# Fitting a nanobody loop to a strand edge of a DUF503 protein

An exposed β-strand beside a helix poses a mixed chemical problem. A binder must meet the hydrogen-bonding groups of the strand's backbone while accommodating the apolar and charged side chains around them. The target here, a DUF503 domain-containing protein from a Bacillota bacterium, presents such a site to a nanobody. All structures and changes in binding described below are computed, not measured.

Target sequence: MIVGVLTMELFFAGACSLKEKRRMVKPLVERLRRRFNVSVAEVAGLDAWQRSTLAVALVGAQQGRVAETLAGILRFVEGQGLGEVTASRVDLY

Starting nanobody: QVQLVESVGGLVQPGDSLRLSCAASGPTFRRYTIAWFRQVPGKEREFVSHINRDGSTNYADSVEGRFTISRDSAKRTVYLQMNTLAPEDTAAYYCAASRIIIGRGSYEAFYDSWGQGTLVTVSS

Predicted structure:
């Protein structure tokens, strides 16, 4: 059994308020939950106007397949155009 | 996009040491995790070692204690010092780069840029 965690730091250049940032973060989180069988949360930057930290976790049987899914999630987030991924980290347990 | 070039490998005897280098082009070298992978023909690529941008390192169990990865940011180069080489270390060695900080578990899926590979042969 493998638990994989992807942590992403996001920057929202166009956001001029917390409300504007949340309008970009909320659909991103919803798209992740709909597209992938994962747990997703904003874990930092909750009150920041232009930054958010998202964490994604999943469980699988094989490290390679968990790794491929997490790499795919990162590319999916990058492709949504709802912010710039400025840093990312992965851990497999 | 970063470009990676491995040093020339070589033919060595069991117990010998060899140092591989991976030269990276581009102004963003310091922001990358650099790794070494190796591949025996007919098998999947196998993780060897990586060094994150913060200097933290990880090693595959099969090489820990024998191999050391290091970074010289001024030369934009990552080194793999391979000591106590054995015939099972014979492979094509590839360096790879990722923008992801990798804590535990380094897999080829995390790496976007790859060198062309260099052959290391340990005679029996």
């Amino acid at each position: 059994m493998i638990v994989g965690v992807l942590t992403m730091e996001l920057f929202f250049a166009g956001a001029c308020s917390l409300k504007e940032k949340r309008r970009m973060v909320k659909p991103l989180v919803e798209r992740l939950r709909r597209r992938f069988n994962v747990s997703v949360a904003e874990v930092a930057g909750l009150d920041a106007w232009q930054r958010s930290t998202l964490a994604v976790a999943l469980v699988g049987a094989q490290q390679g397949r968990v790794a491929e899914t997490l790499a795919g999630i990162l590319r999916f987030v990058e492709g949504q155009g709802l912010g710039e991924v400025t840093a990312s980290r992965v851990d497999l347990y | 996009q970063v470009q990676l070039v491995e040093s020339v490998g070589g033919l060595v005897q069991p117990g010998d040491s060899l140092r591989l280098s991976c030269a990276a082009s581009g102004p963003t070298f310091r922001r990358y995790t650099i790794a070494w992978f190796r591949q025996v023909p007919g098998k999947e690529r196998e993780f060897v070692s990586h060094i994150n941008r913060d200097g933290s390192t990880n090693y595959a169990d099969s090489v820990e204690g024998r191999f050391t990865i290091s970074r010289d940011s001024a030369k934009r180069t990552v080194y793999l010092q391979m000591n106590t080489l054995a015939p099972e270390d014979t492979a094509a060695y590839y360096c790879a780069a990722s923008r992801i900080i990798i804590g535990r578990g380094s897999y080829e899926a995390f790496y976007d840029s790859w060198g062309q590979g260099t052959l290391v042969t340990v005679s029996s």

Residues are numbered sequentially along each chain, not by an antibody scheme. The starting nanobody, which is the first running best, lays its CDR3 loop along the target strand from Ser88 to Tyr93 and against the neighboring helix.

1. The swap R104K replaces an arginine that hydrogen-bonds with target Asp91 and Leu92 and lies against Tyr93. Predicted affinity is essentially unchanged, and arginine stays. The lysine only grazes Leu92, which suggests that the lost contacts contribute little overall.

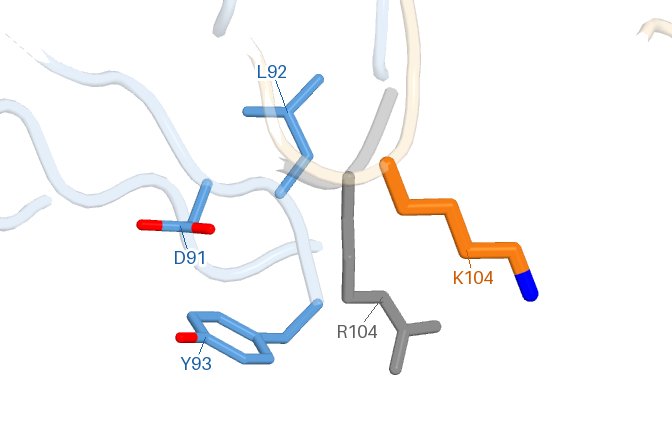
R104K beside target Asp91, Leu92 and Tyr93, with the old side chain in gray, the new one in orange and target residues in blue. Dashes in these pictures mark polar contacts in a single prediction; only those that persist from model to model count as bonds in the text.

2. Binder Phe110 rests against Ala67 of the target helix and Val90 and Leu92 of the strand, and F110N exchanges it for a small amide. The variant is predicted to bind far worse. It cannot be placed reliably on the target, plausibly because asparagine covers this apolar patch poorly.

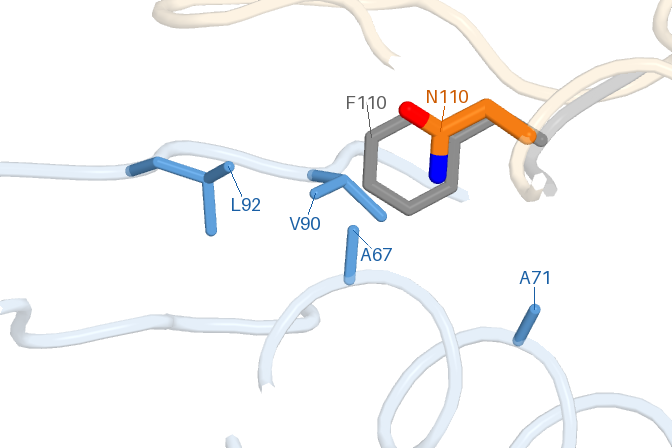
F110N with target Ala67, Ala71, Val90 and Leu92.

3. F110L puts an aliphatic side chain in place of the same ring between helix and strand. The calculation rates it about level with the running best, so phenylalanine remains. Leucine touches target Ala67 and Val90 but not Leu92, and binder Ile102 loses contact with Val90. A smaller hydrophobic group apparently suffices.

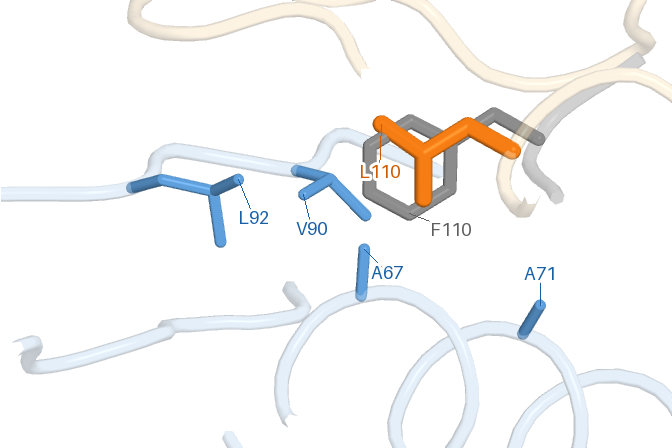
F110L with target Ala67, Ala71, Val90 and Leu92.

4. With F110K, lysine takes over the position facing target Ala67, Val90 and Leu92. This variant comes out far behind in the prediction. No dependable binding geometry emerges, and the likely obstacle is the cost of burying a charge among apolar groups.

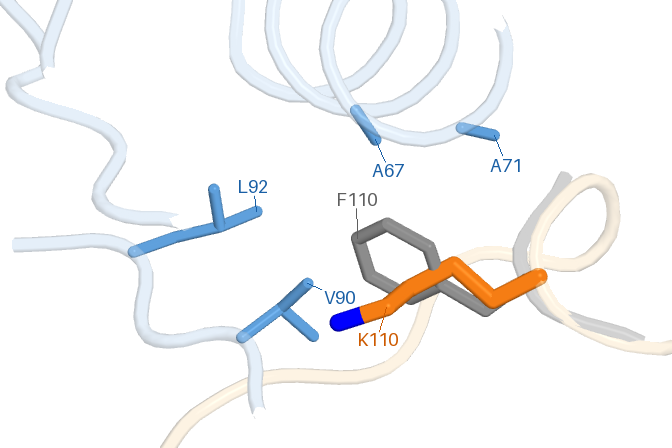
F110K, laid onto the earlier design's pose, with target Ala67, Ala71, Val90 and Leu92.

5. Binder Gly103 pairs its backbone with that of target Val90, and G103W gives it an indole side chain. The swap is strongly disfavored by the calculation. The modelled arrangement is uncertain, but there may be no room for such bulk where the two backbones meet.

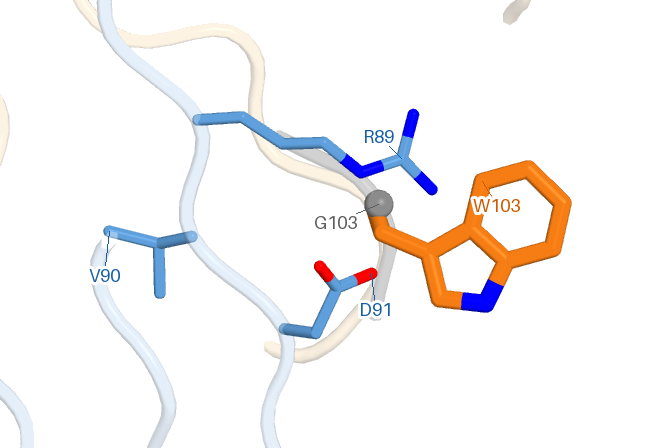
G103W near target Arg89, Val90 and Asp91.

6. S98T adds a methyl group to binder Ser98, which has no persistent contact with the target. Predicted affinity is higher, and the variant becomes the running best. Threonine makes no lasting contact either, and binder Ile102 no longer touches target Val90, so the contacts do not explain the gain. An effect on loop shape is one possibility.

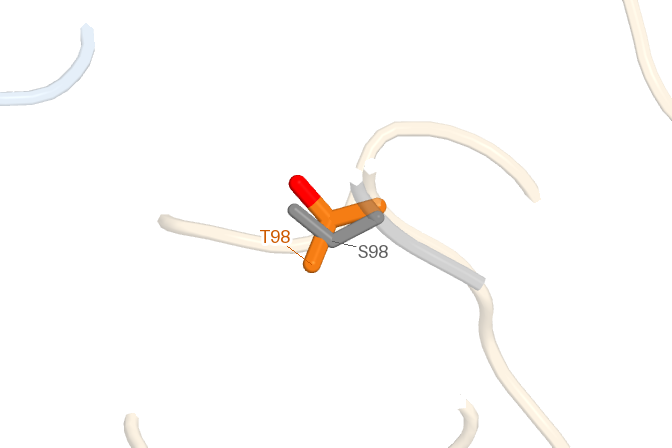
S98T, with no target residue close enough to be drawn.

7. G103D introduces a carboxylate at the glycine that hydrogen-bonds to target Val90. The result is a poorer predicted binder. Aspartate keeps that backbone bond and forms a salt bridge with target Arg89, but it also sits near target Asp91, while binder Arg104 loses its hydrogen bonds to the strand. Charge repulsion, or the strain of fitting a side chain here, may outweigh the salt bridge.

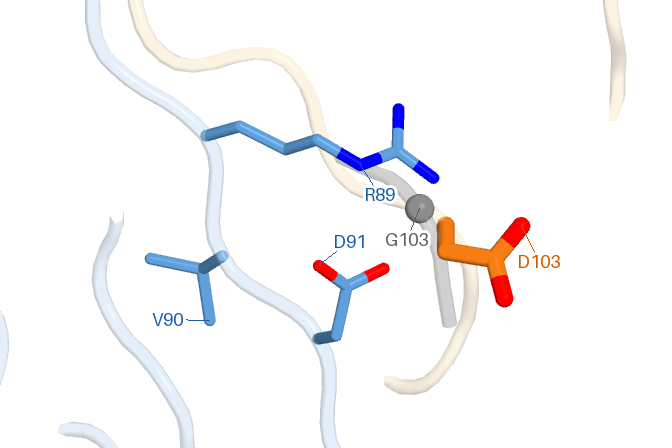
G103D near target Arg89, Val90 and Asp91.

8. Binder Ile100 nestles against target Leu74, Arg89 and Val90, and I100Q makes it polar. Predicted affinity is much lower. Glutamine retains only the contact with Leu74, suggesting that the branched hydrocarbon is better suited to filling the space between helix and strand.

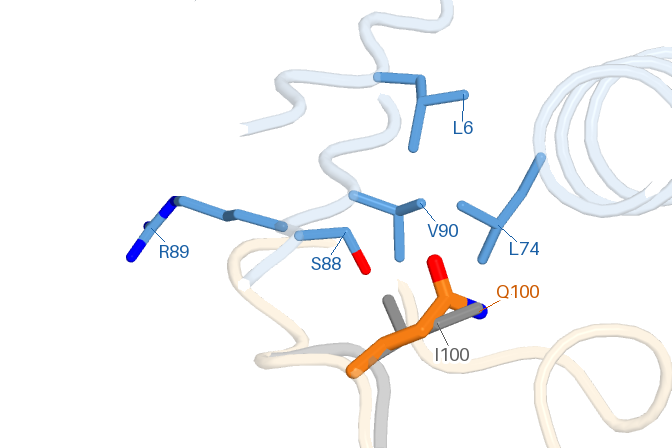
I100Q among target Leu6, Leu74, Ser88, Arg89 and Val90.

9. F110G removes the side chain that covers target Ala67, Val90 and Leu92. The variant is a far poorer predicted binder. Glycine merely brushes target Ala71. Nearby, binder Arg104 trades a hydrogen bond for close contact with the strand, Ser106 gains a bond to target Gln63, and binder Tyr107 leaves target Gly64. These adjustments seem unable to replace the lost hydrophobic cover.

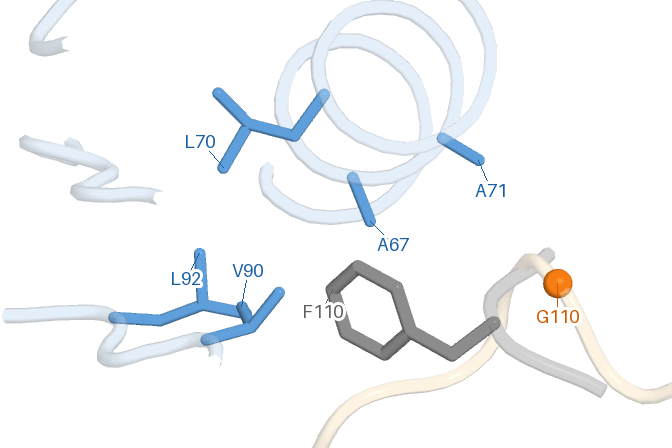
F110G with target Ala67, Leu70, Ala71, Val90 and Leu92.

10. R99P replaces an arginine that forms a salt bridge with target Glu78 in the starting design but only skims target Ser88 in the running best. The calculation has no clear preference, and the swap is not kept. Proline makes the same glancing contact, so this side chain probably does little at the interface.

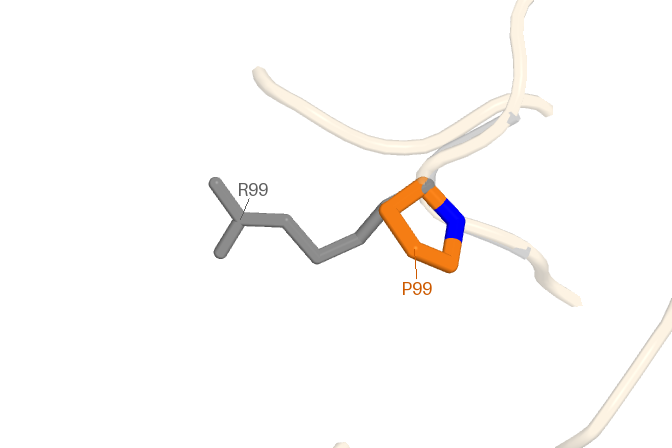
R99P, with no target residue near enough to be shown.

11. Binder Ile101 makes backbone hydrogen bonds with target Ser88 and Val90 and leans on Arg89, and I101L moves its branch point. The variant is predicted to bind about equally well, leaving the running best unchanged. Leucine preserves these contacts, and binder Arg104 settles against target Asp91. The two isomers appear interchangeable here.

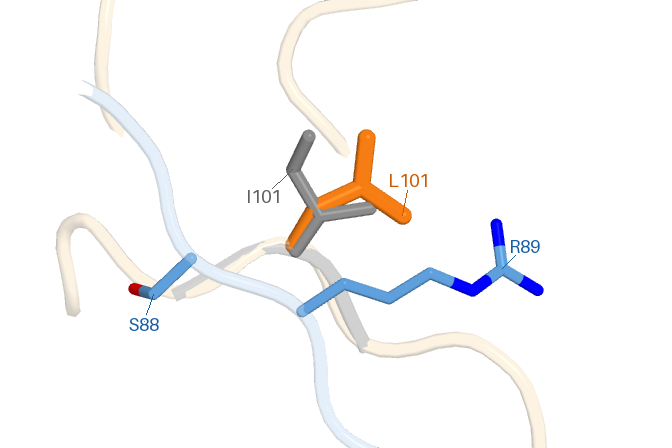
I101L beside target Ser88 and Arg89.

12. I101D places an acid where isoleucine lies against target Arg89. It comes out behind in the prediction. The backbone bonds and the Arg89 contact persist, but no salt bridge forms. Binder Ile102 regains contact with target Val90, while binder Arg104 loses its side-chain bond to target Leu92. Aspartate may pay for shedding water without gaining a charge pair in return.

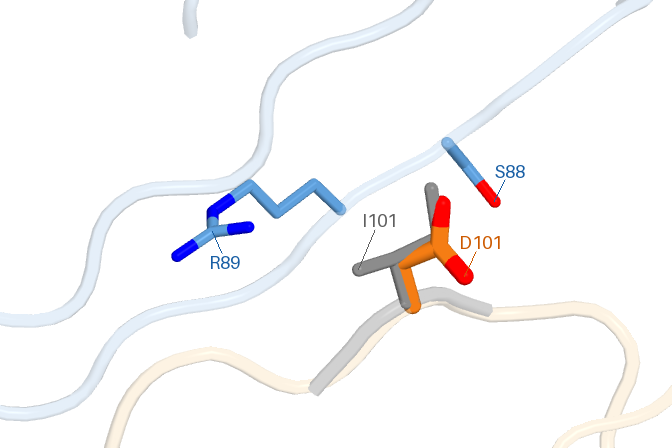
I101D beside target Ser88 and Arg89.

13. G105Y builds a phenol ring onto a glycine in marginal contact with target Gln63 and Leu92. Predicted binding stays about the same, and glycine is retained. The tyrosine finds no stable partner on the target and may point into solvent. Binder Arg104 loses its hydrogen bonds to the strand, again suggesting that they are dispensable.

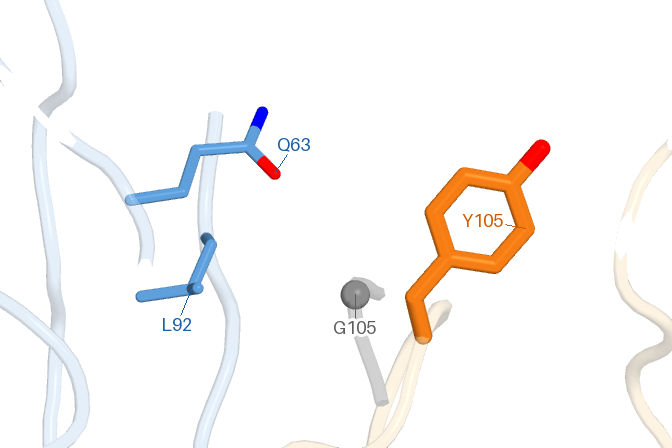
G105Y with target Gln63 and Leu92.

14. I101Y makes an aromatic residue of the isoleucine that pairs with target Ser88 and Val90 and touches Arg89. The variant is favored by the calculation and becomes the running best, carrying Thr98 with it. Tyrosine has the same partners, so the contact pattern alone gives no explanation. Its flat ring may lie more favorably along the arginine, perhaps through a cation–π interaction.

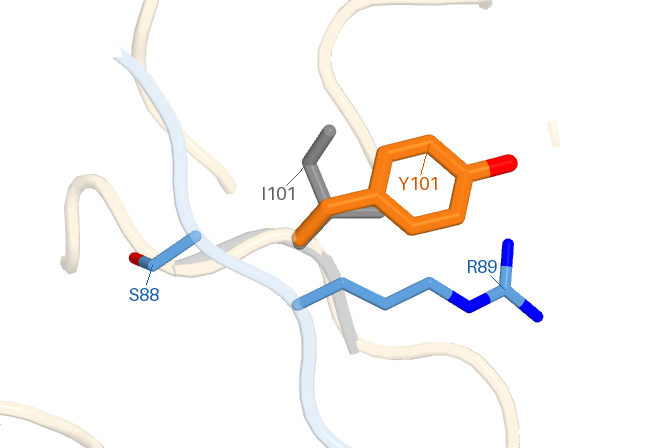
I101Y beside target Ser88 and Arg89.

15. Y101M exchanges that ring beside target Arg89 for a flexible thioether. The variant is predicted to bind worse, so tyrosine stays. Methionine keeps both the backbone pairing and the Arg89 contact. As every residue tried here does so, the difference probably lies in how well each side chain complements the arginine.

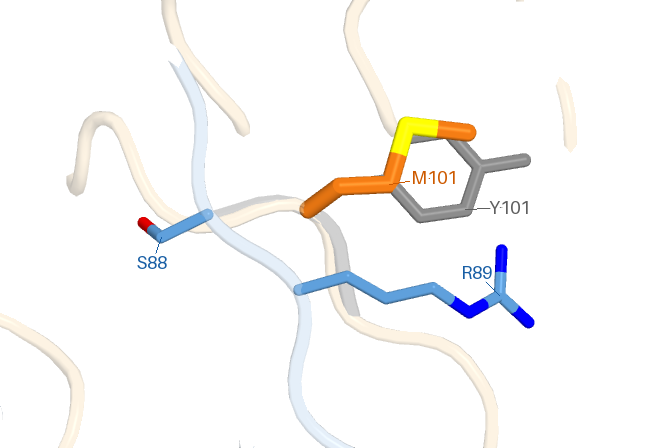
Y101M beside target Ser88 and Arg89.

16. Binder Tyr107 lies over Gly64 and Ala67 of the target helix, and Y107N substitutes a short amide. The variant comes out ahead in the prediction and is kept. Asparagine still touches Ala67 and hydrogen-bonds to target Gln63, as the backbone of binder Ser106 now does too. A smaller polar residue likely lets this part of the loop engage the glutamine more closely.

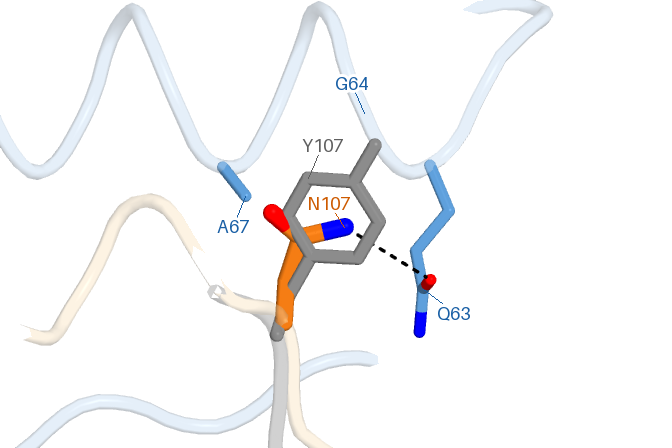
Y107N with target Gln63, Gly64 and Ala67.

The best design overall combines S98T, I101Y and Y107N. It is predicted to bind far better than the starting nanobody, and its interface is modelled with confidence.

Final sequence: QVQLVESVGGLVQPGDSLRLSCAASGPTFRRYTIAWFRQVPGKEREFVSHINRDGSTNYADSVEGRFTISRDSAKRTVYLQMNTLAPEDTAAYYCAATRIYIGRGSNEAFYDSWGQGTLVTVSS

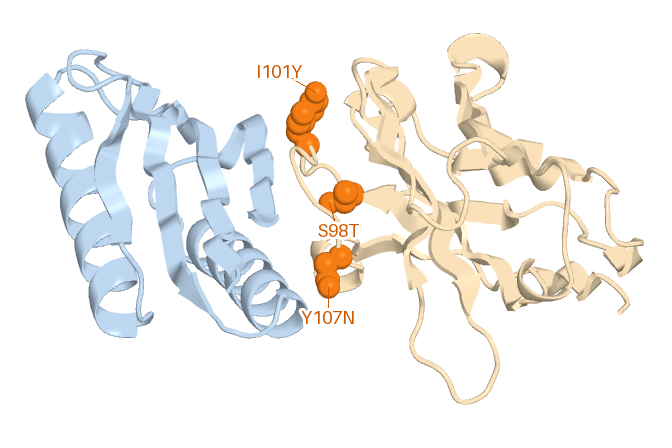
The final complex, with the target in pale blue, the binder in pale orange and the side chains that differ from the start as orange spheres.

Against this target, the predictions favor a loop that pairs its backbone with the exposed strand, through binder positions 101, 103 and 104, and fills the space beside the helix with hydrophobic side chains. Binder Ile100 does this at target Leu74 and Val90, and binder Phe110 at target Ala67, Val90 and Leu92, with leucine an acceptable substitute at 110. Around these anchors, the calculation prefers tyrosine at 101 against target Arg89, asparagine at 107 within reach of target Gln63, and threonine at 98, away from direct contact.

Binder positions 99, 104 and 105 each tolerate the one swap tried. The predictions argue against a polar residue at 100, a polar, charged or absent side chain at 110, and aspartate at 101 or 103, despite the target's nearby arginine. At position 103, where the backbones meet, they favor keeping glycine.